# Mutating a nanobody against the toxin RelE

The target is the addiction module toxin RelE from Candidatus Synechococcus spongiarum: MATGRRLEHSGEFERALQSFAKKDRRLREQVGKVLELRLQQGPGNDPKLQRVEGCPVFKTRIPAQGRGKRGGARVIYYCDHERLLPLFIYIKSKKENTNREDIGQIRNALQAAGLWPE

The starting binder is a nanobody: QVQLQESGGGLVQPGGSLRLSCAASGLTFSNRYIGWFRQAPGKEREFVAMINVGFGVTDYADSVKGRFTISRDNGKNTVYLQMDSLKPEDTAVYYCAALRRGSWFYDRPESYASWGQGTQVTVSS

Backbone model:
Amino acid sequence: MATGRRLEHSGEFERALQSFAKKDRRLREQVGKVLELRLQQGPGNDPKLQRVEGCPVFKTRIPAQGRGKRGGARVIYYCDHERLLPLFIYIKSKKENTNREDIGQIRNALQAAGLWPE
Amino acid sequence: QVQLQESGGGLVQPGGSLRLSCAASGLTFSNRYIGWFRQAPGKEREFVAMINVGFGVTDYADSVKGRFTISRDNGKNTVYLQMDSLKPEDTAVYYCAALRRGSWFYDRPESYASWGQGTQVTVSS
């Protein structure tokens, strides 16, 4: 029963998504479809991100329909039983995994949302 | 419970300007999306502009980019739509609305709840 989890928003994620969507007009729709599933079902088998102080932060793949062999985007999101908060987005063909600088951005977003442990 | 009231509509000549206001009550002005939509006679409501009042993130329909500017005054719980270089095709009833919590797609009327009553904008010579 997936009625208790709410979608929350972060300004940095929205700005990044708008920037990527200029080159891929369907990207916002594709992200929305995947996040809607995660809202209903939780993170499923999405890999959990390390080095975020045990926060329930996961990575999901965004299908790249019409992108050929470049691969799609990846979205990093926080998800617990109360909320889902998209934190970070990157394009697979330009970055394989999150680096230290990306982890810093994710930490800042979690702190701004009051979700970072302290 | 959010209640929204639009104001600032009227009759204006082509090329003119108007500023619409959307005053909110019952809304904690935090991390919410407020959208402007418009509806011409015989047409469906169409997306005009959106702002997240917490972060200031905005977006616009292609038909109004460069002419319309959405902004906010959080101290007054009010969102504004500055409409410049108005054209006859901008004639419509303009509505503001608050995005339903948990909705992703801010350019779809069905994603919104708490609609205002609308304000008429007429652009004619």

The site spans target residues R5 to Q18, a loop and helix, and a helical stretch from R28 to L39. Numbering is sequential along each chain, with no antibody scheme. All structures and binding effects here are computed; none is measured.

## Round 1: W104F

Binder W104, in CDR3, lies against target L7, F13, L17, V31, G32 and L35, and hydrogen-bonds with R28. What happens with phenylalanine there?

The modelled interface deteriorates sharply, and W104 stays. No reliable pose emerges; perhaps this design depends on the indole's bulk or hydrogen bonding.

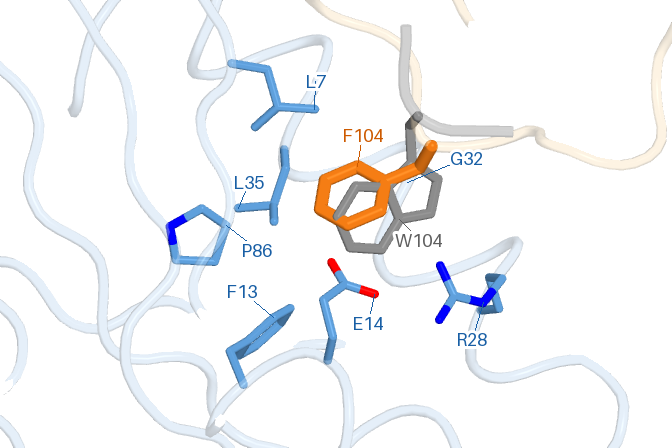
W104F, with the old side chain gray, the new one orange and target residues including L7, F13, R28 and L35 blue. Only one of the repeated predictions is pictured each time, with dashes for its possible hydrogen bonds; a bond that most other predictions lack is treated as absent in the text.

## Round 2: D59E

Binder D59, in CDR2, only grazes target Q18. What does the longer glutamate do?

The predicted effect is negative, so D59 remains. The binder cannot be placed with confidence, which so faint a contact does not explain.

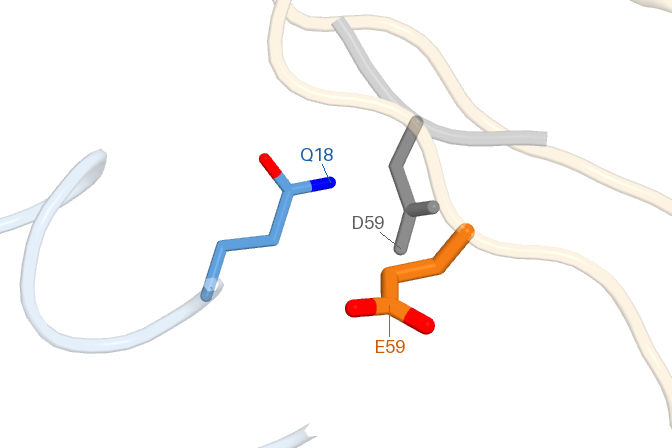
D59E beside target Q18.

## Round 3: F105P

Binder F105, in CDR3, rests on target E29 and G32. How does proline fare?

It is predicted to be very harmful and is dropped. The pose is uncertain, plausibly because proline removes the aromatic face and constrains the loop.

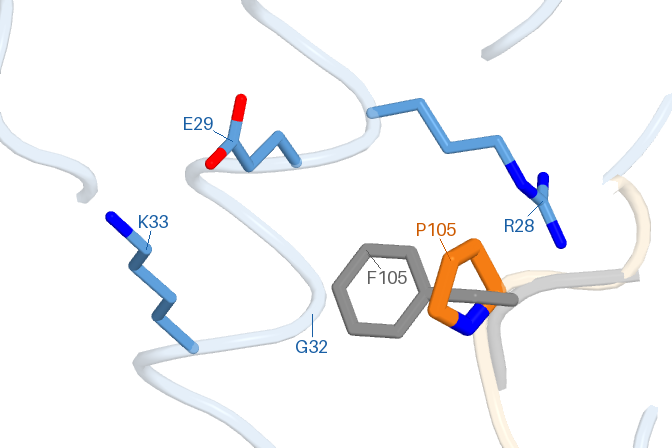
F105P overlaid on the earlier pose, with target R28, E29, G32 and K33.

## Round 4: W104D and Y106E

Binder W104 covers the hydrophobic patch around target L7 and L35, while nearby binder Y106 leans on target R28. What if both become acidic?

The pair is expected to reduce affinity greatly, and neither is kept. No dependable pose forms. Burying a charge among leucines is probably costly, though the two effects cannot be separated.

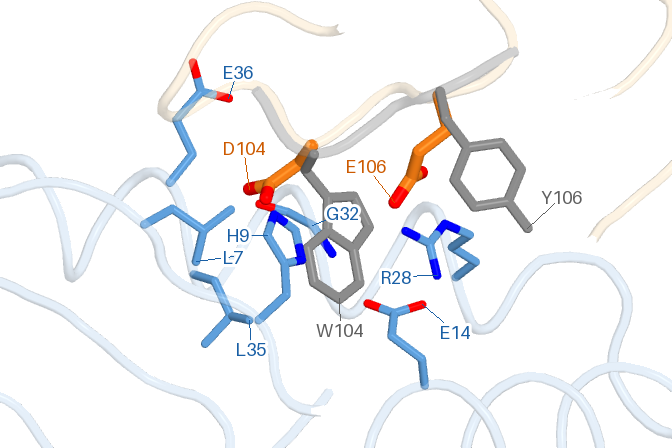
W104D and Y106E on the earlier pose, near target L7, R28 and L35.

## Round 5: V57F

Binder V57, in CDR2, touches target E14 and R15. What does an aromatic ring change?

The modelled interface improves, making this the best design so far. F57 keeps those contacts and reaches target Q18, while binder F55 now meets target E14. The ring likely covers more of these polar residues' carbon-rich stems.

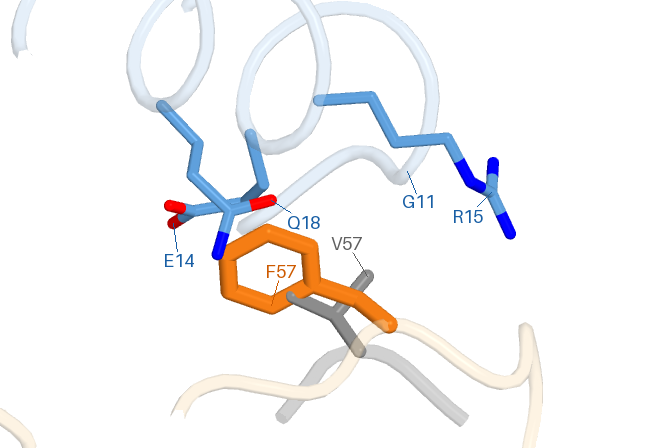
V57F with target G11, E14, R15 and Q18.

## Round 6: F57W

Binder F57 now spans target E14, R15 and Q18. What about the larger tryptophan?

The predicted effect is strongly negative, and F57 is retained. There is no trustworthy pose to inspect, but the double ring may be too bulky against this helix.

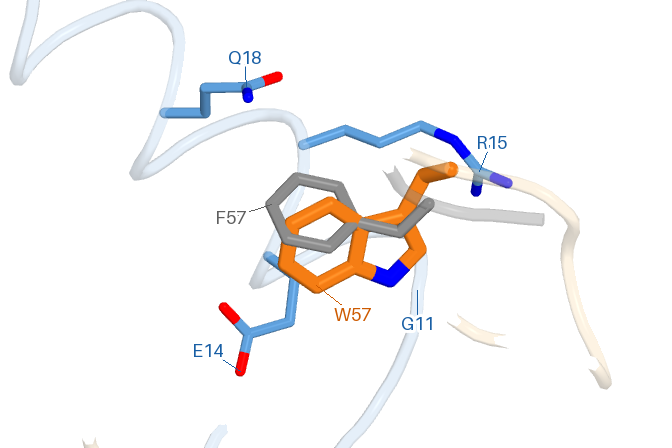
F57W on the earlier pose, with target G11, E14, R15 and Q18.

## Round 7: F55R and G102V

Binder F55, in CDR2, contacts target H9, S10, G11 and E14, with a backbone hydrogen bond to R15. Binder G102, in CDR3, brushes target L7. How do arginine and valine compare?

Together they are predicted to be harmful and are set aside. V102 reaches target L39, but R55 only skims target A112 and A113, and hydrogen bonds to target Q18 and R28 disappear. Losing the F55 ring may outweigh any gain.

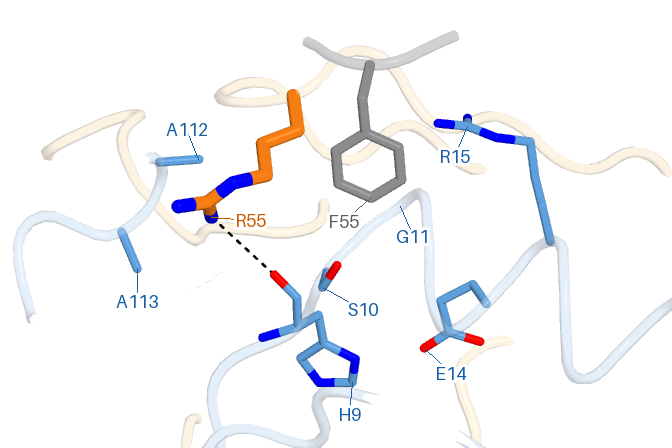
F55R with target H9, S10, G11, E14, A112 and A113.

## Round 8: W104F

Binder W104 still occupies the hydrophobic patch and bonds with target R28. What does phenylalanine do with F57 present?

It is predicted to be harmless but brings no clear gain, so W104 stays. F104 covers the same patch and trades the R28 bonds for a backbone hydrogen bond to target E36. Binder R101 also pairs backbones with target L7. These gains may offset the loss, and the contrast with round 1 suggests that context matters.

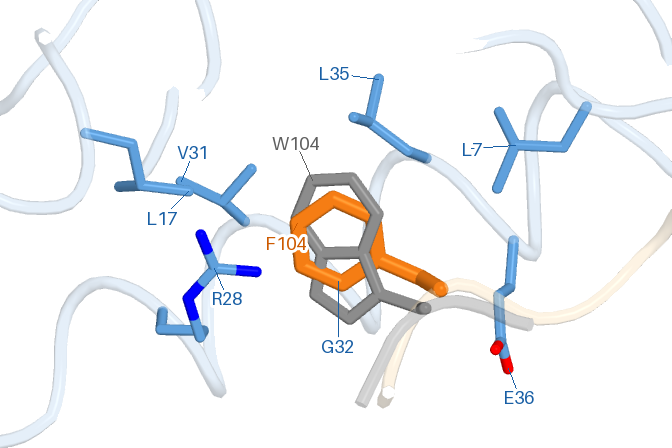
W104F among target L7, L17, R28, L35 and E36.

## Round 9: Y33F and S103D

Binder Y33, in CDR1, touches target H9 and hydrogen-bonds to E14. The backbone of binder S103, in CDR3, bonds to target H9. What follows from phenylalanine and aspartate?

The modelled interface deteriorates severely, and both are discarded. No pose is convincing. Either the missing tyrosine hydroxyl or the new charge could be responsible.

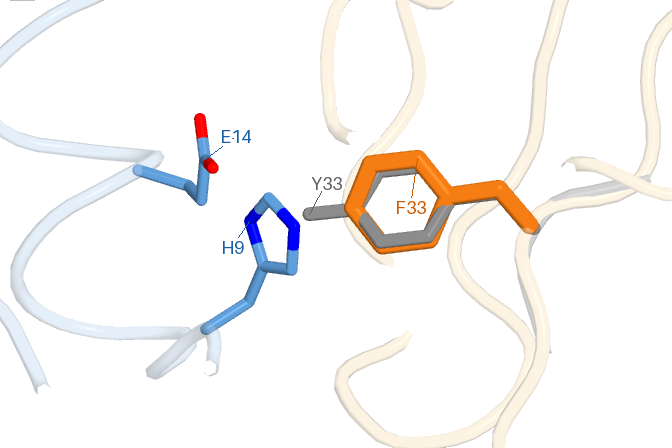
Y33F on the earlier pose, with target H9 and E14.

## Round 10: Y33P

What if binder Y33, the partner of target H9 and E14, becomes proline?

This is expected to reduce affinity, so Y33 remains. P33 makes no lasting contact, and the pose shifts, taking binder F55 off target S10, G11 and E14. Tyrosine apparently helps hold the binder in register.

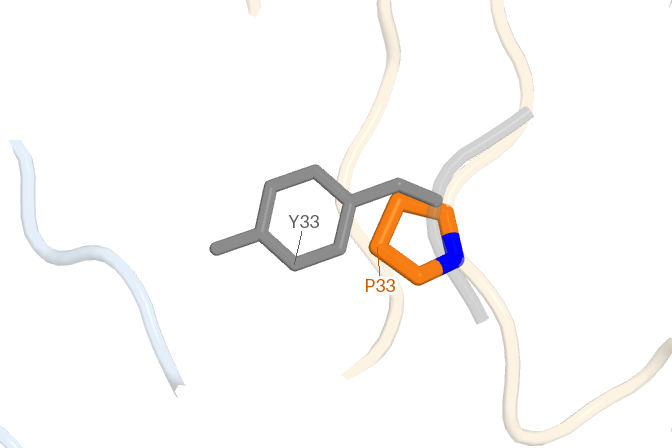
Y33P with the old binder overlaid on the new pose and no target residue near enough to draw.

## Round 11: S103R

Binder S103 bonds to target H9 through its backbone. How does arginine fare there?

The predicted effect is negative, and serine stays. R103 only brushes target L7, H9 and E36. Although binder F105 gains contact with target E36, the lost hydrogen bond may matter more.

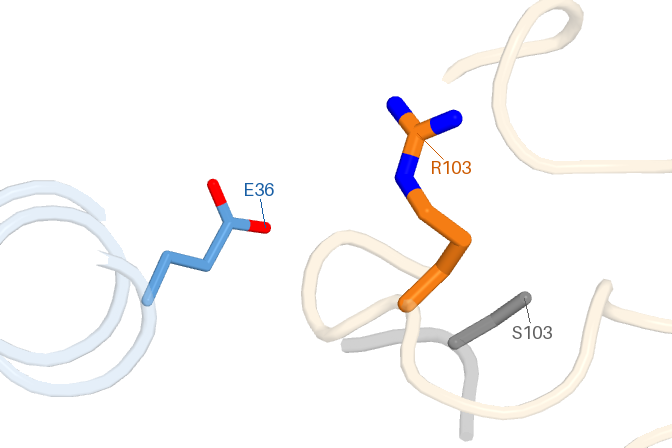
S103R beside target E36.

## Round 12: G102V and W104F

Binder G102 scarcely reaches target L7, while W104 fills the target's hydrophobic patch. What do valine and phenylalanine do together?

The modelled interface improves greatly, and both join F57 in the best design so far. V102 meets target L39, and F104 sits in the patch with its backbone bonded to target E36. Binder R101 engages target R6 and the L7 backbone, and binder Y33 settles against target E14.

Since W104F alone is neutral in round 8, valine appears to make the difference, probably by extending the hydrophobic contact. Whether it needs F104 is unresolved.

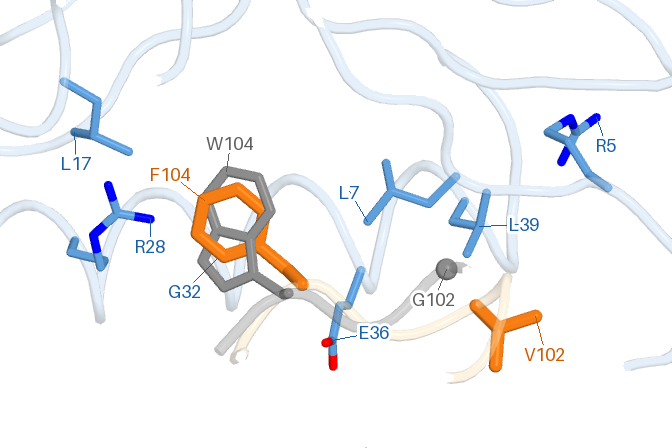
G102V and W104F with target L7, L17, E36 and L39.

## Round 13: F105T

Binder F105 now lies across target E29, G32, K33 and E36. What happens with threonine?

The mutation is predicted to be harmful and is not kept. T105 touches only target R28 and E29, while binder V102 leaves target L39 and the backbone pairing with target L7 breaks. The broad ring seems to steady the surrounding loop.

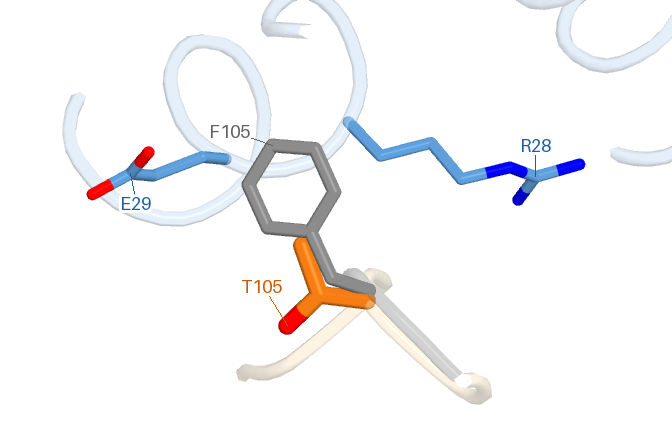
F105T with target R28 and E29, the old binder overlaid on the new pose.

## Round 14: F105K

Binder F105 has acidic neighbours in target E29 and E36. What does lysine bring?

A large loss of affinity is expected, so F105 stays. The binder finds no reliable placement, suggesting that possible salt bridges cannot replace a flat ring over target G32.

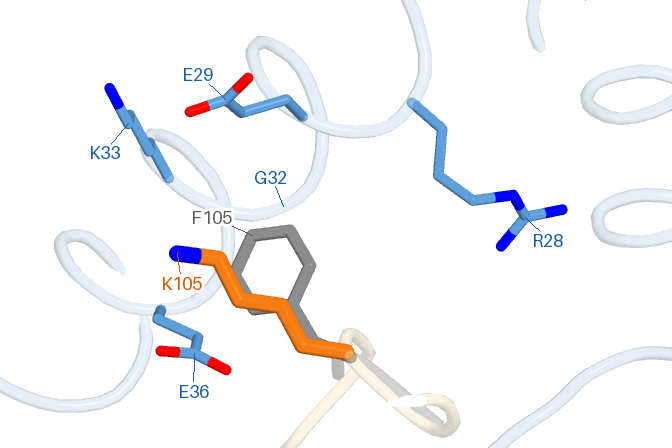
F105K on the earlier pose, with target E29, G32, K33 and E36.

## Round 15: F55M and D59N

Binder F55 covers target H9 to G11 and E14, and binder D59 grazes target Q18. What if they become methionine and asparagine?

The predicted effect is strongly negative, and neither is carried forward. M55 holds no stable contact, N59 hardly reaches target E14, and binder Y33 loses its bond to E14. As in round 7, the missing ring is a plausible but unisolated cause.

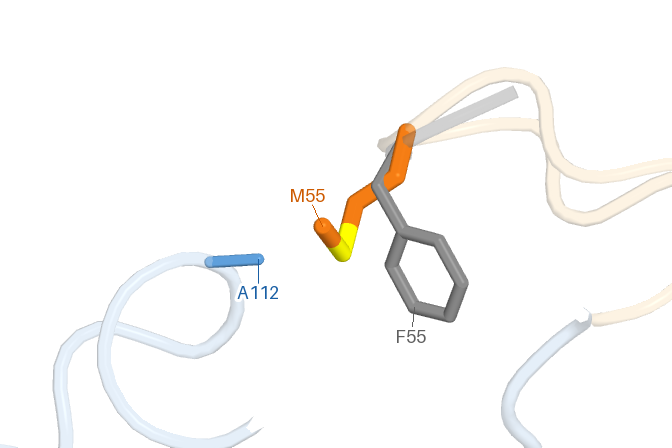
F55M with target A112, the old binder overlaid on the new pose.

## Round 16: L99V and R101W

In CDR3, binder L99 skims target H9. Binder R101 lies against target R6, despite their like charges, and bonds to the target's L7 backbone. How do valine and tryptophan fare?

The modelled interface deteriorates greatly, and both are rejected. With the pose uncertain, contacts cannot explain why; removing the apparent repulsion does not rescue this pair.

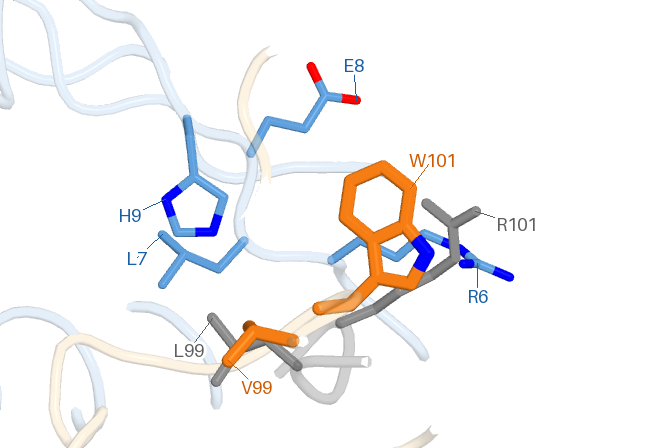
L99V and R101W with target R6, L7, E8 and H9.

## Round 17: Y33L and F57M

Binder Y33 engages target H9 and E14, and binder F57 covers target E14, R15 and Q18. What do leucine and methionine do in their place?

They are expected to reduce affinity, so both rings stay. L33 only grazes target H9 and cannot make tyrosine's hydrogen bond, M57 loses target R15, and binder F55 leaves target E14. Either mutation may contribute.

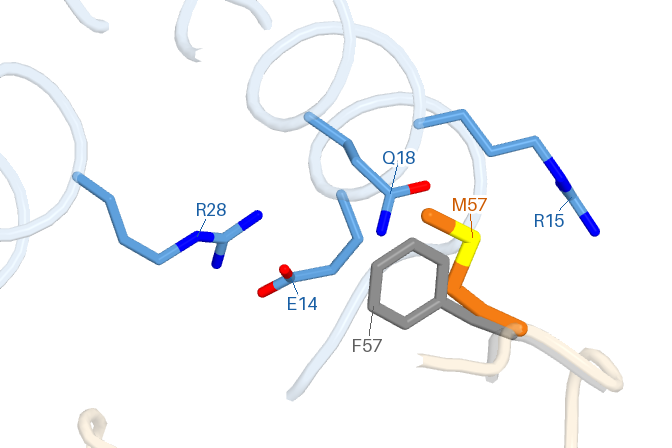
F57M with target E14, R15, Q18 and R28.

## What does this target want from a binder?

The best design overall carries V57F, G102V and W104F, and its confidently modelled interface is far better than the starting one: QVQLQESGGGLVQPGGSLRLSCAASGLTFSNRYIGWFRQAPGKEREFVAMINVGFGFTDYADSVKGRFTISRDNGKNTVYLQMDSLKPEDTAVYYCAALRRVSFFYDRPESYASWGQGTQVTVSS

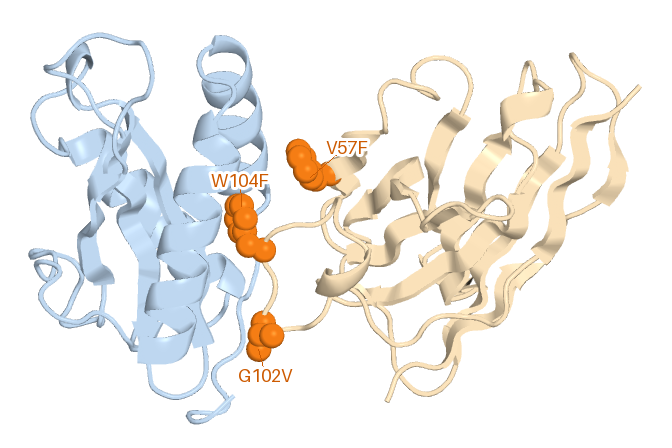
The whole complex, with the target pale blue, the binder pale orange and the mutated side chains as orange spheres.

Along target H9 to Q18, the predictions favor aromatic binder residues: tyrosine at 33 to hydrogen-bond with target E14, and phenylalanines at 55 and 57. In CDR3, they favor valine at 102 against target L39, combined with phenylalanine at 104 in the hydrophobic patch, and phenylalanine at 105 over target G32. Binder R101 adds a backbone bond to target L7, and binder Y106 rests on target R28.

The predictions disfavor designs that trade these rings for charged, small or flexible side chains or proline, though several such mutations appear only in pairs. They also argue against tryptophan at 57, glutamate at 59 and arginine at 103. Although the site has many charged residues, the modelled gains appear to come from well-fitted nonpolar side chains and backbone hydrogen bonds.